Engineer: The target is a DNA-binding ferritin-like protein from Lactobacillus.

Its sequence is: MAYPKTEQALNQIVADLTQAHMVVHQHHWYMLGHRFIKLHFYLDKVMAELADQQDTVAERLIEINGSPISTYEEVLDATKIPDQKGSWDLSMDERFQIILDAYKTIRDDYEEGIKVSAAEGDDSTNDMLIEFHTAVEKRIWLLAAELGQRPGAGE

The starting design, a 69-residue minibinder, is: GDTPAQIERRAEKRKRRRASLLDAKDELQMFHDMTDSPEKKKLFAERRVEAQGMIAQVDIDDAEEKARQ

Here is the predicted structure of the unmutated complex.
């Protein structure tokens, strides 16, 4: 049983979830300001969501006889999410915009995975990806709201 | 008909959806309380009402399924 496009899509998702987790962690460390306490805790929740999805997607990839990417070099080579040094000079809104943009990349990755898993007949992966896509759309809605934006702003 | 396992799976999905929406309401309330912007407060309140409407729809769907069983 072979799902080569599904395997490729799952590895893209693993790469971008891994990179996004580091991006969120970086802003969690570098954030400053009067909103710090609550938003610092909020980003722990966001990181936990990304970590849970990463583990589940990588394990599904193994279950369909794929091999997940698992080194920083592999992630950096595959990720669509920018790799930037931490900075003290970003506003809270700039940090949340970067996080929102990372989530939109992940949403698009899930959409591609949904398309290819449906086409290859991997119904179990398709169902999993649809559930995670819904969770990602909810997070985008909330992150955009924090920025005073509609979910589709700038698209 | 549906098996007991299928009924339970659908009920669990509705339960997870409901919990996710309750969580979103709490997050929107936190955002509301943190900002001094009247425009953002209004947006967060509107989004919270939307989330409550979604929860009500989950509860309607749950009640309708239970009535069929």
């Amino acid at each position: 049983m072979a799902y080569p496009k599904t395997e490729q899509a799952l590895n893209q998702i693993v790469a971008d979830l891994t990179q996004a987790h580091m991006v969120v962690h970086q802003h969690h460390w570098y954030m400053l300001g009067h909103r710090f306490i609550k938003l610092h805790f909020y980003l722990d929740k966001v990181m936990a969501e990304l970590a849970d999805q990463q583990d589940t997607v990588a394990e599904r990839l193994i279950e369909i006889n794929g091999s997940p990417i698992s080194t920083y070099e592999e992630v950096l080579d595959a990720t669509k999410i920018p790799d930037q040094k931490g900075s003290w000079d970003l506003s809270m809104d700039e940090r949340f915009q970067i996080i929102l943009d990372a989530y939109k990349t992940i949403r698009d990755d899930y959409e591609e995975g949904i398309k290819v898993s449906a086409a290859e007949g991997d119904d179990s992966t398709n169902d999993m990806l649809i559930e995670f896509h819904t969770a990602v759309e909810k997070r985008i809605w909330l992150l955009a709201a924090e920025l005073g934006q509609r979910p589709g702003a700038g698209e | 008909g549906d098996t007991p396992a299928q009924i339970e799976r659908r009920a669990e999905k509705r339960k997870r959806r409901r919990a996710s929406l309750l969580d979103a309401k709490d997050e929107l309330q936190m955002f509301h309380d943190m900002t001094d912007s009247p425009e953002k407060k209004k947006l967060f309140a509107e989004r919270r009402v939307e989330a409550q409407g979604m929860i009500a729809q989950v509860d309607i769907d749950d009640a309708e399924e239970k009535a069929r069983q």

What site does it cover?

Analyst: Every structure and outcome here is a computer prediction, with nothing measured at the bench. The site is mostly helical. The target offers nonpolar surface at L39, Y42, W141, L142 and A145, among charged residues such as K45, K138, R139 and E146. The binder's first helix meets it with residues including E27, M30 and F31, and its second with K40, L43, F44 and R47.

Engineer: What do E27Q and F31P do to the binder?

Analyst: This mutant comes out behind the start in the prediction, with no reliable bound position. Binder E27 had salt bridges to target K45 and R139, while F31 rested on target Y42, L142 and E146. Glutamine removes the charge and proline tends to break helices, so either could be responsible.

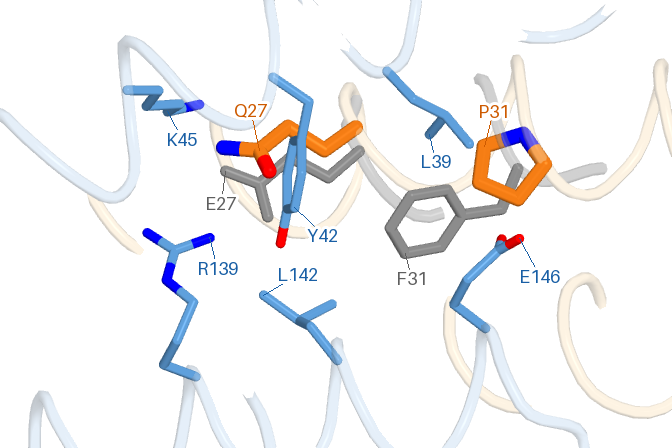
E27Q and F31P near target Y42, K45 and R139, with old side chains gray, new ones orange and target residues blue. Each close-up shows one of several predicted models, with close polar atoms joined by dashes; the text counts only contacts that most of the models share.

Engineer: What about L43Y, in the second helix?

Analyst: It is expected to reduce affinity. The leucine lay against target A145 and G148, and with tyrosine the binder's placement becomes uncertain. A polar hydroxyl may be hard to accommodate there. The start remains the best design so far.

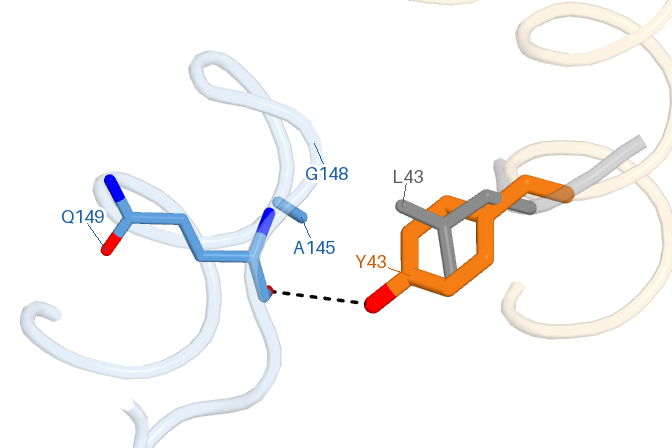
L43Y beside target A145, G148 and Q149.

Engineer: How do K40R and F44L fare together?

Analyst: They come out ahead in the prediction, and both carry forward. Binder K40 hydrogen-bonded to the backbone of target E146 but sat near the like charge of target R35. Arginine keeps that bond, adds a salt bridge to target D93 and leans on L147. Binder L44 retains the contact with target A145 but not E146. Elsewhere, binder R47 gains target A145, binder F31 leaves target L142, and binder R9 and K13 lose their bridges to target D127. The new charge pair plausibly helps, though neither mutation is tested alone.

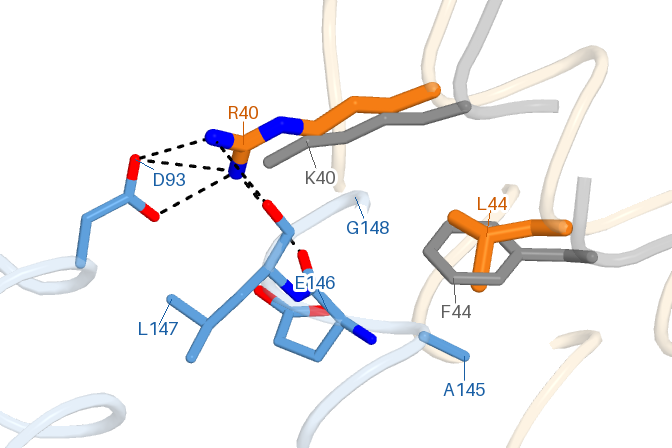
K40R and F44L with target D93, A145, E146 and L147.

Engineer: And R40Q on that design?

Analyst: Predicted affinity drops sharply, and no dependable complex emerges. Glutamine is shorter and neutral, so it cannot replace arginine's salt bridge to target D93. That suggests reach and positive charge matter here.

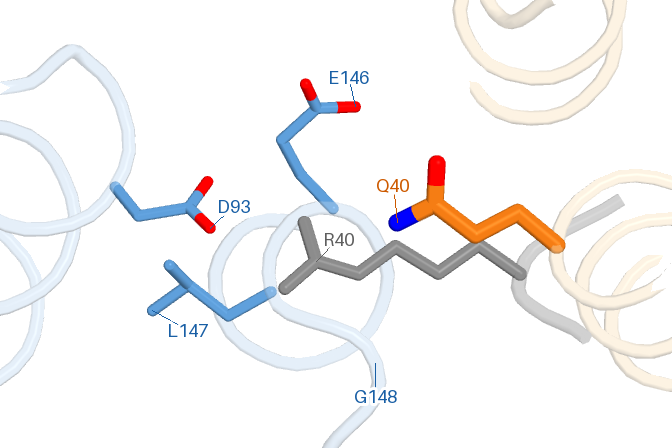
R40Q near target D93, E146 and L147.

Engineer: What happens with D23Q and F31I?

Analyst: The pair falls far behind in the prediction, without a settled binding position. Binder D23 only grazed target K45, whereas F31 lay against target Y42 and E146. Losing the ring seems the likelier cause, but this mutant cannot separate the two.

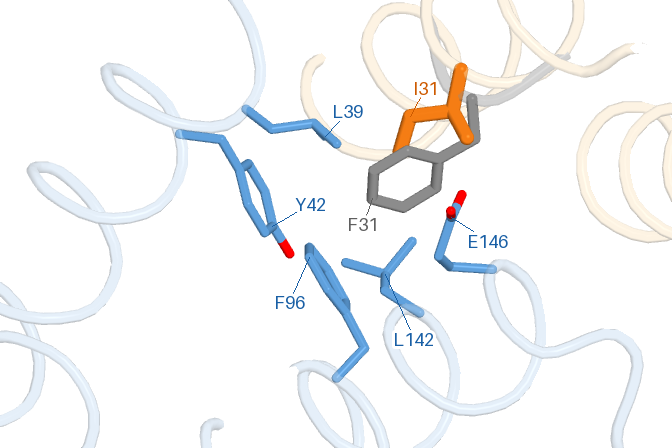
F31I among target Y42, F96, L142 and E146.

Engineer: How does L43A compare?

Analyst: It comes out behind the best design so far in the prediction. Leucine touched target G148, while alanine makes no lasting contact. A methyl group is probably too short to reach that loop.

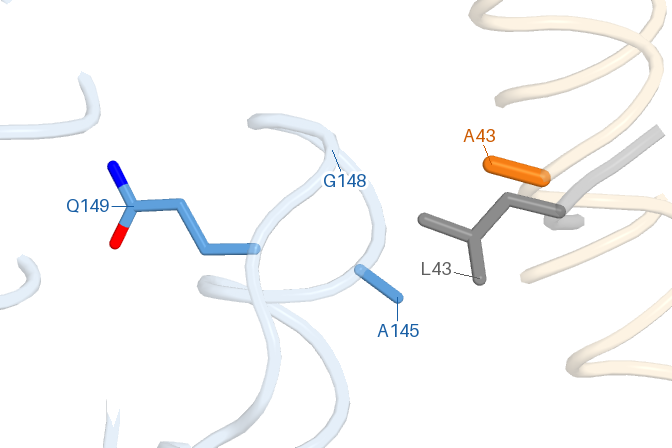
L43A facing target A145, G148 and Q149.

Engineer: Suppose the mutations are D23L and A51Q.

Analyst: A large loss of affinity is expected. Binder D23 and A51 only brushed target K45 and W141, respectively, and the mutant cannot be placed with confidence. Such light contacts do not explain so large an effect.

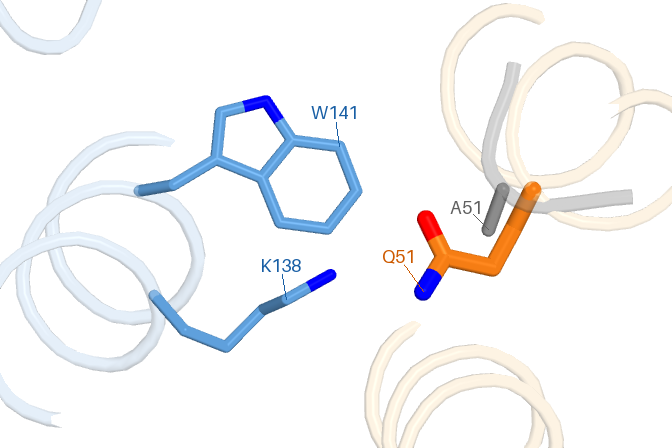
A51Q near target K138 and W141.

Engineer: What about K13Y and R16Y, early in the first helix?

Analyst: The prediction puts them behind. Binder R16 formed a salt bridge with target E131, and K13 just reached target D127. Neither tyrosine holds a contact, so these acidic residues may prefer positive partners.

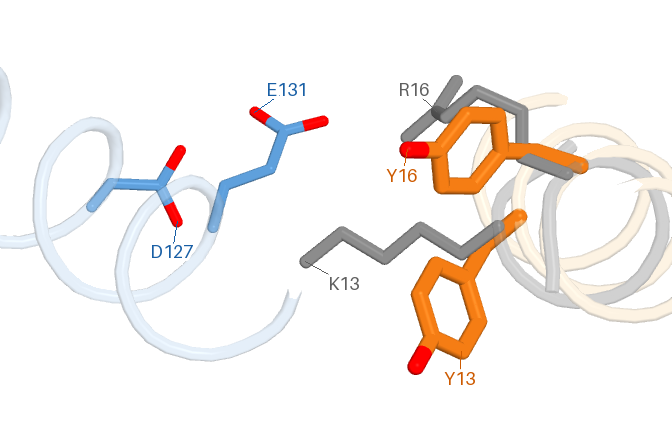
K13Y and R16Y with target D127 and E131.

Engineer: What does F31W do?

Analyst: It is expected to reduce affinity. Tryptophan keeps phenylalanine's contacts with target Y42 and E146 and adds L39 and F96, but binder R40 loses its hydrogen bond to the target E146 backbone. The larger ring may nudge the neighboring interaction out of place, so touching more residues need not help.

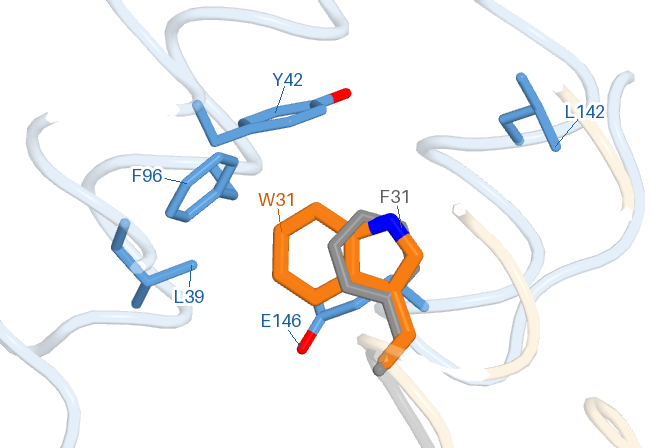
F31W among target L39, Y42, F96 and E146.

Engineer: And L43F?

Analyst: It comes out far ahead in the prediction, joining K40R and F44L in the best design so far. Where leucine reached only target G148, phenylalanine covers A145, G148 and Q149. A flat ring probably suits the shallow surface left by alanine and glycine. Tyrosine's earlier result may reflect its hydroxyl, although that mutation was made in the starting design.

Other contacts shift too. Binder S20 gains a backbone hydrogen bond and D23 a salt bridge, both to target K138. Target W141 picks up binder A24 but loses L28 and a hydrogen bond from R47, and binder M34 leaves target K38.

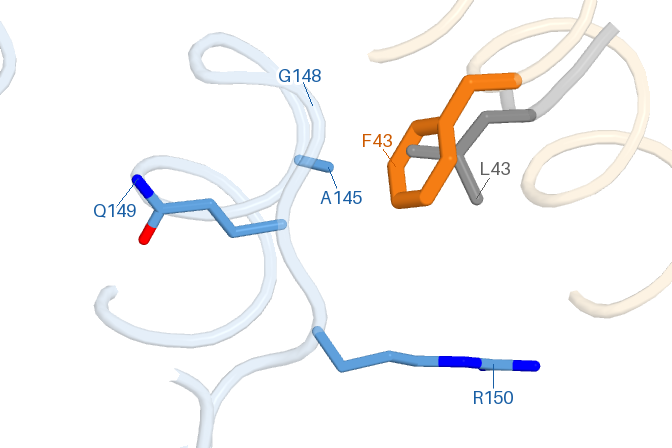
L43F beside target A145, G148, Q149 and R150.

Engineer: How about E27H with D33G?

Analyst: Expected affinity is much lower. Histidine touches target Y42, K45 and L142 but lacks glutamate's salt bridges to K45 and R139. Binder F31 trades target F96 for L142, and binder F43 gains target R150. Binder position 33 has no stable contact either way, but glycine can loosen a helix, so both mutations may contribute.

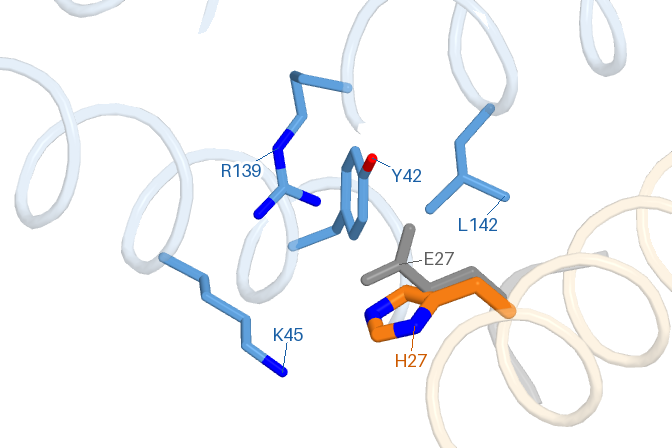
E27H with target Y42, K45, R139 and L142.

Engineer: What comes of R47A, A51E and M54R?

Analyst: The trio lands far behind in the prediction. Binder R47 lay against target R150 despite their like charges, and alanine gives up that contact. Binder E51 presses on target W141, which A51 and M54 only skimmed, while R54 finds no regular partner. Binder E27, L28 and R40 gain contacts, but the salt bridges from binder D23 to target K138 and binder E50 to target R150 disappear. Those losses may outweigh the gains, though no single mutation can be blamed.

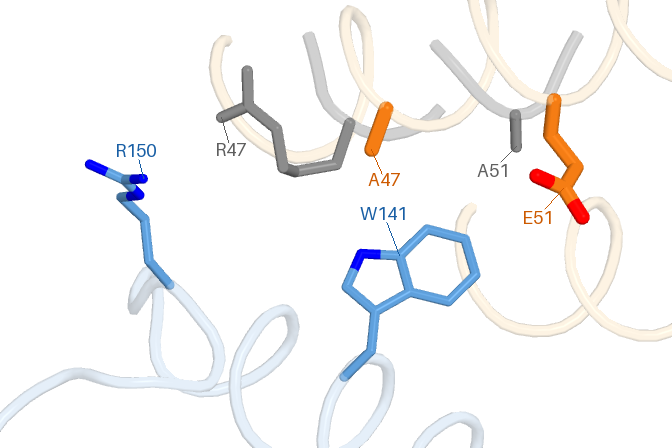
R47A and A51E near target W141 and R150.

Engineer: What is the effect of G53R?

Analyst: The prediction is essentially level, so the mutation is not kept. Neither glycine nor arginine at this second-helix position engages the target consistently.

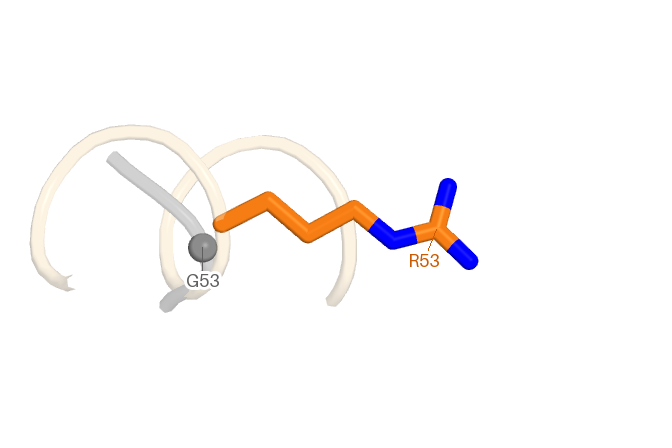
G53R, with no target residue close enough to draw.

Engineer: And F31I on its own?

Analyst: It is expected to reduce affinity greatly, and the bound arrangement becomes uncertain. Phenylalanine nestled against target Y42, F96 and E146. Isoleucine is also hydrophobic, but its shorter, branched shape probably cannot meet those aromatic neighbors as a ring does.

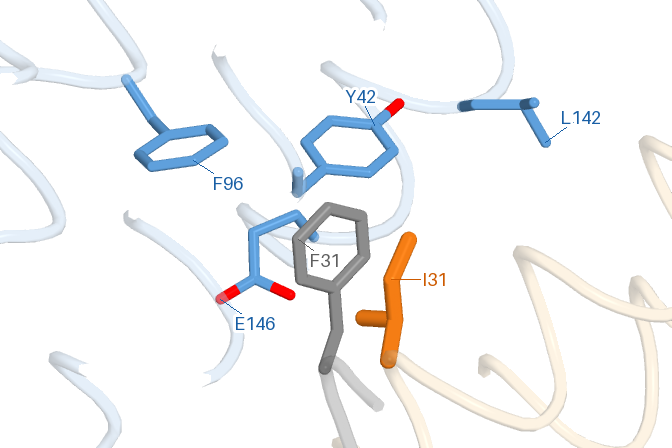
F31I near target Y42, F96, L142 and E146.

Engineer: Where do E27L, L28A and R40W come out?

Analyst: Far behind in the prediction, with no trustworthy placement. The mutations remove the charges that paired with target K45, R139 and D93, and shorten the leucine that rested on target L142. Hydrophobic bulk seems a poor substitute for those salt bridges, but the three effects are entangled.

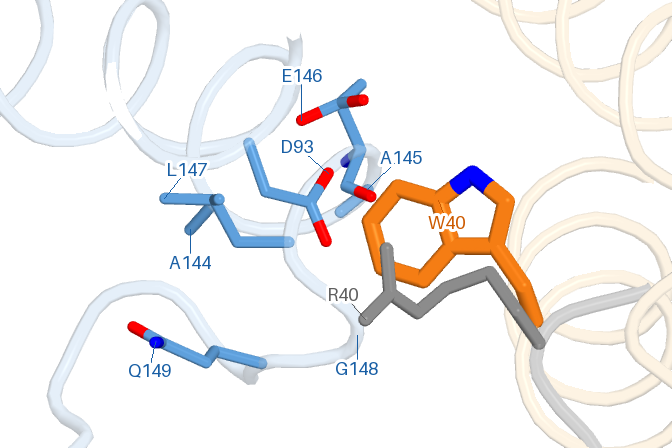
R40W with target D93, E146, L147 and G148.

Engineer: What about R40Y with F43L?

Analyst: A steep fall in affinity is predicted, and the complex is poorly defined. Tyrosine cannot reproduce arginine's salt bridge to target D93, and leucine takes away the ring that covered target A145, G148 and Q149. Given the earlier single mutations, both probably cost something.

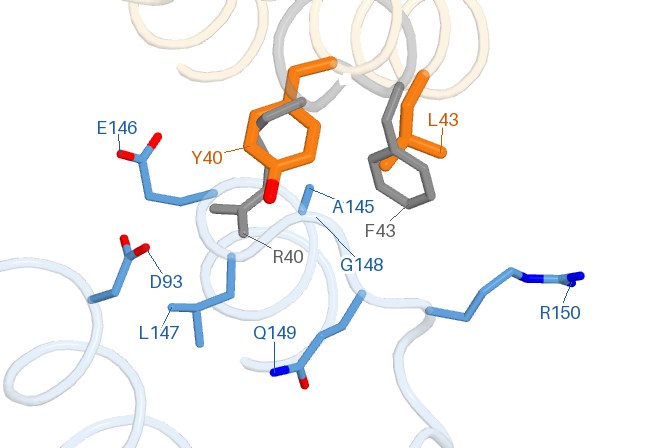
R40Y and F43L near target D93, A145, G148 and Q149.

Engineer: How do E27N and R40N do?

Analyst: They trail by a wide margin in the prediction, leaving no clear binding position. Binder E27 paired with target K45 and R139, and binder R40 with target D93. Short, neutral asparagines presumably cannot stand in for those charges.

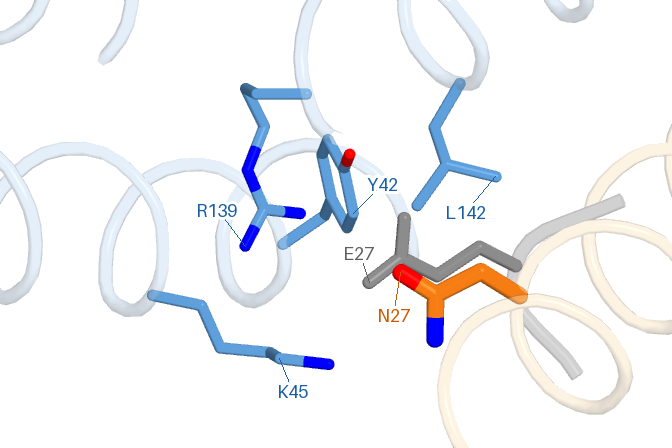
E27N beside target Y42, K45 and R139.

Engineer: And E27D, S37D and R47Q?

Analyst: Together they are expected to enhance affinity, and all three enter the best design so far. Binder D27 preserves the contact with target Y42 and the bridges to K45 and R139, and adds L142. Binder Q47 hydrogen-bonds to target W141 and R150, where arginine had put a positive charge beside R150. Binder position 37, in a loop, has no persistent contact before or after. Binder L28 also regains target W141, and binder F43 reaches target R150. Relieving repulsion while keeping the acid is a plausible explanation, but the credit belongs to the set.

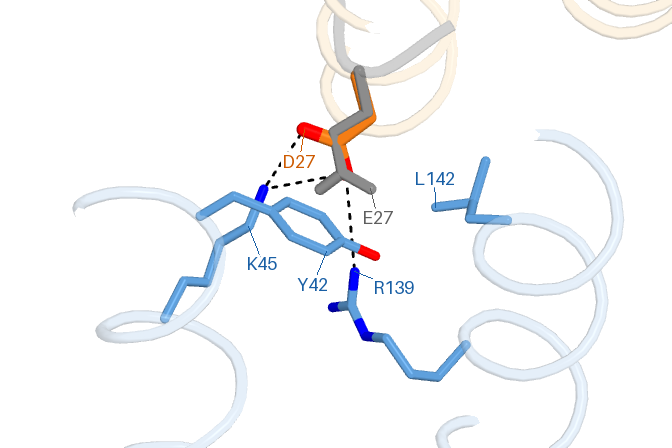
E27D beside target Y42, K45, R139 and L142.

Engineer: What do M30Y and F31A give?

Analyst: A mutant far behind in the prediction, with no convincing bound structure. Binder M30 lay on target K38 and Y42, and binder F31 on target Y42, F96 and E146. Alanine probably leaves a gap among those rings, consistent with F31I, while the tyrosine's share is unknown.

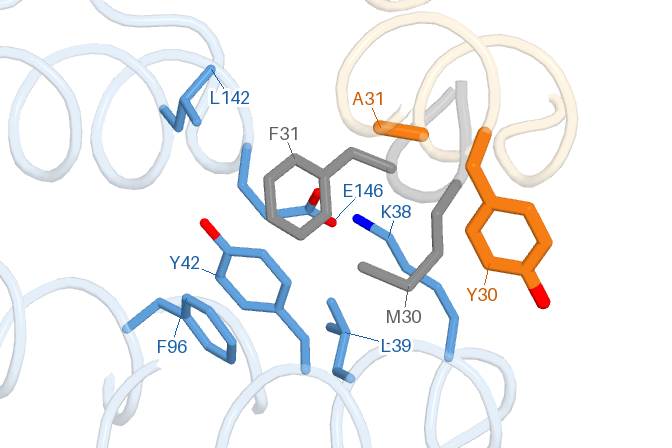
M30Y and F31A among target K38, Y42, F96 and E146.

Engineer: Which design is best overall?

Analyst: The one carrying E27D, S37D, K40R, L43F, F44L and R47Q. It comes out far ahead of the start in the prediction, with a confidently modelled interface.

Its sequence is: GDTPAQIERRAEKRKRRRASLLDAKDDLQMFHDMTDDPERKKFLAEQRVEAQGMIAQVDIDDAEEKARQ

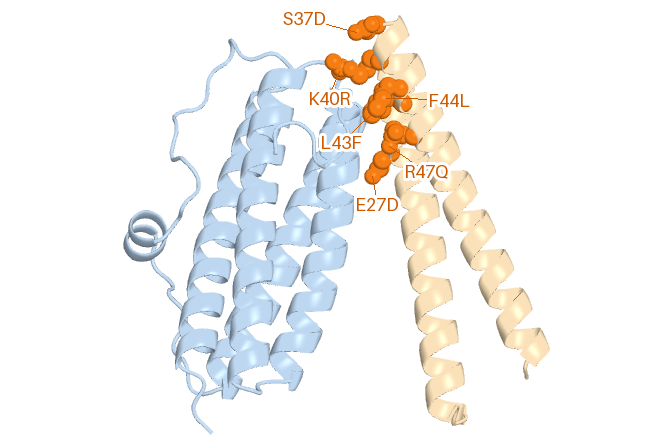
The whole final complex, with the target pale blue, the binder pale orange and side chains that differ from the start as orange spheres.

Engineer: So what does this target want from a binder?

Analyst: The predictions favor phenylalanine at binder position 31, against target Y42 and F96, and another at 43, across target A145 and the G148 to R150 loop. They favor arginine at binder position 40, reaching target D93 and the E146 backbone. Single mutations support all three choices.

Combined mutations suggest an acid at binder position 27, facing target K45 and R139, and a neutral hydrogen-bonding residue at 47, beside target W141 and R150. Around these, binder D23 and E50 supply salt bridges, while A24, L28, M30, M34, L44 and A51 provide nonpolar packing.

The predictions disfavor removing the charge at binder position 27 or 40, exchanging the ring at 31 for a smaller or larger side chain, and using alanine or tyrosine at 43. Proline and glycine in the first helix also deserve caution, though each appears only alongside another mutation.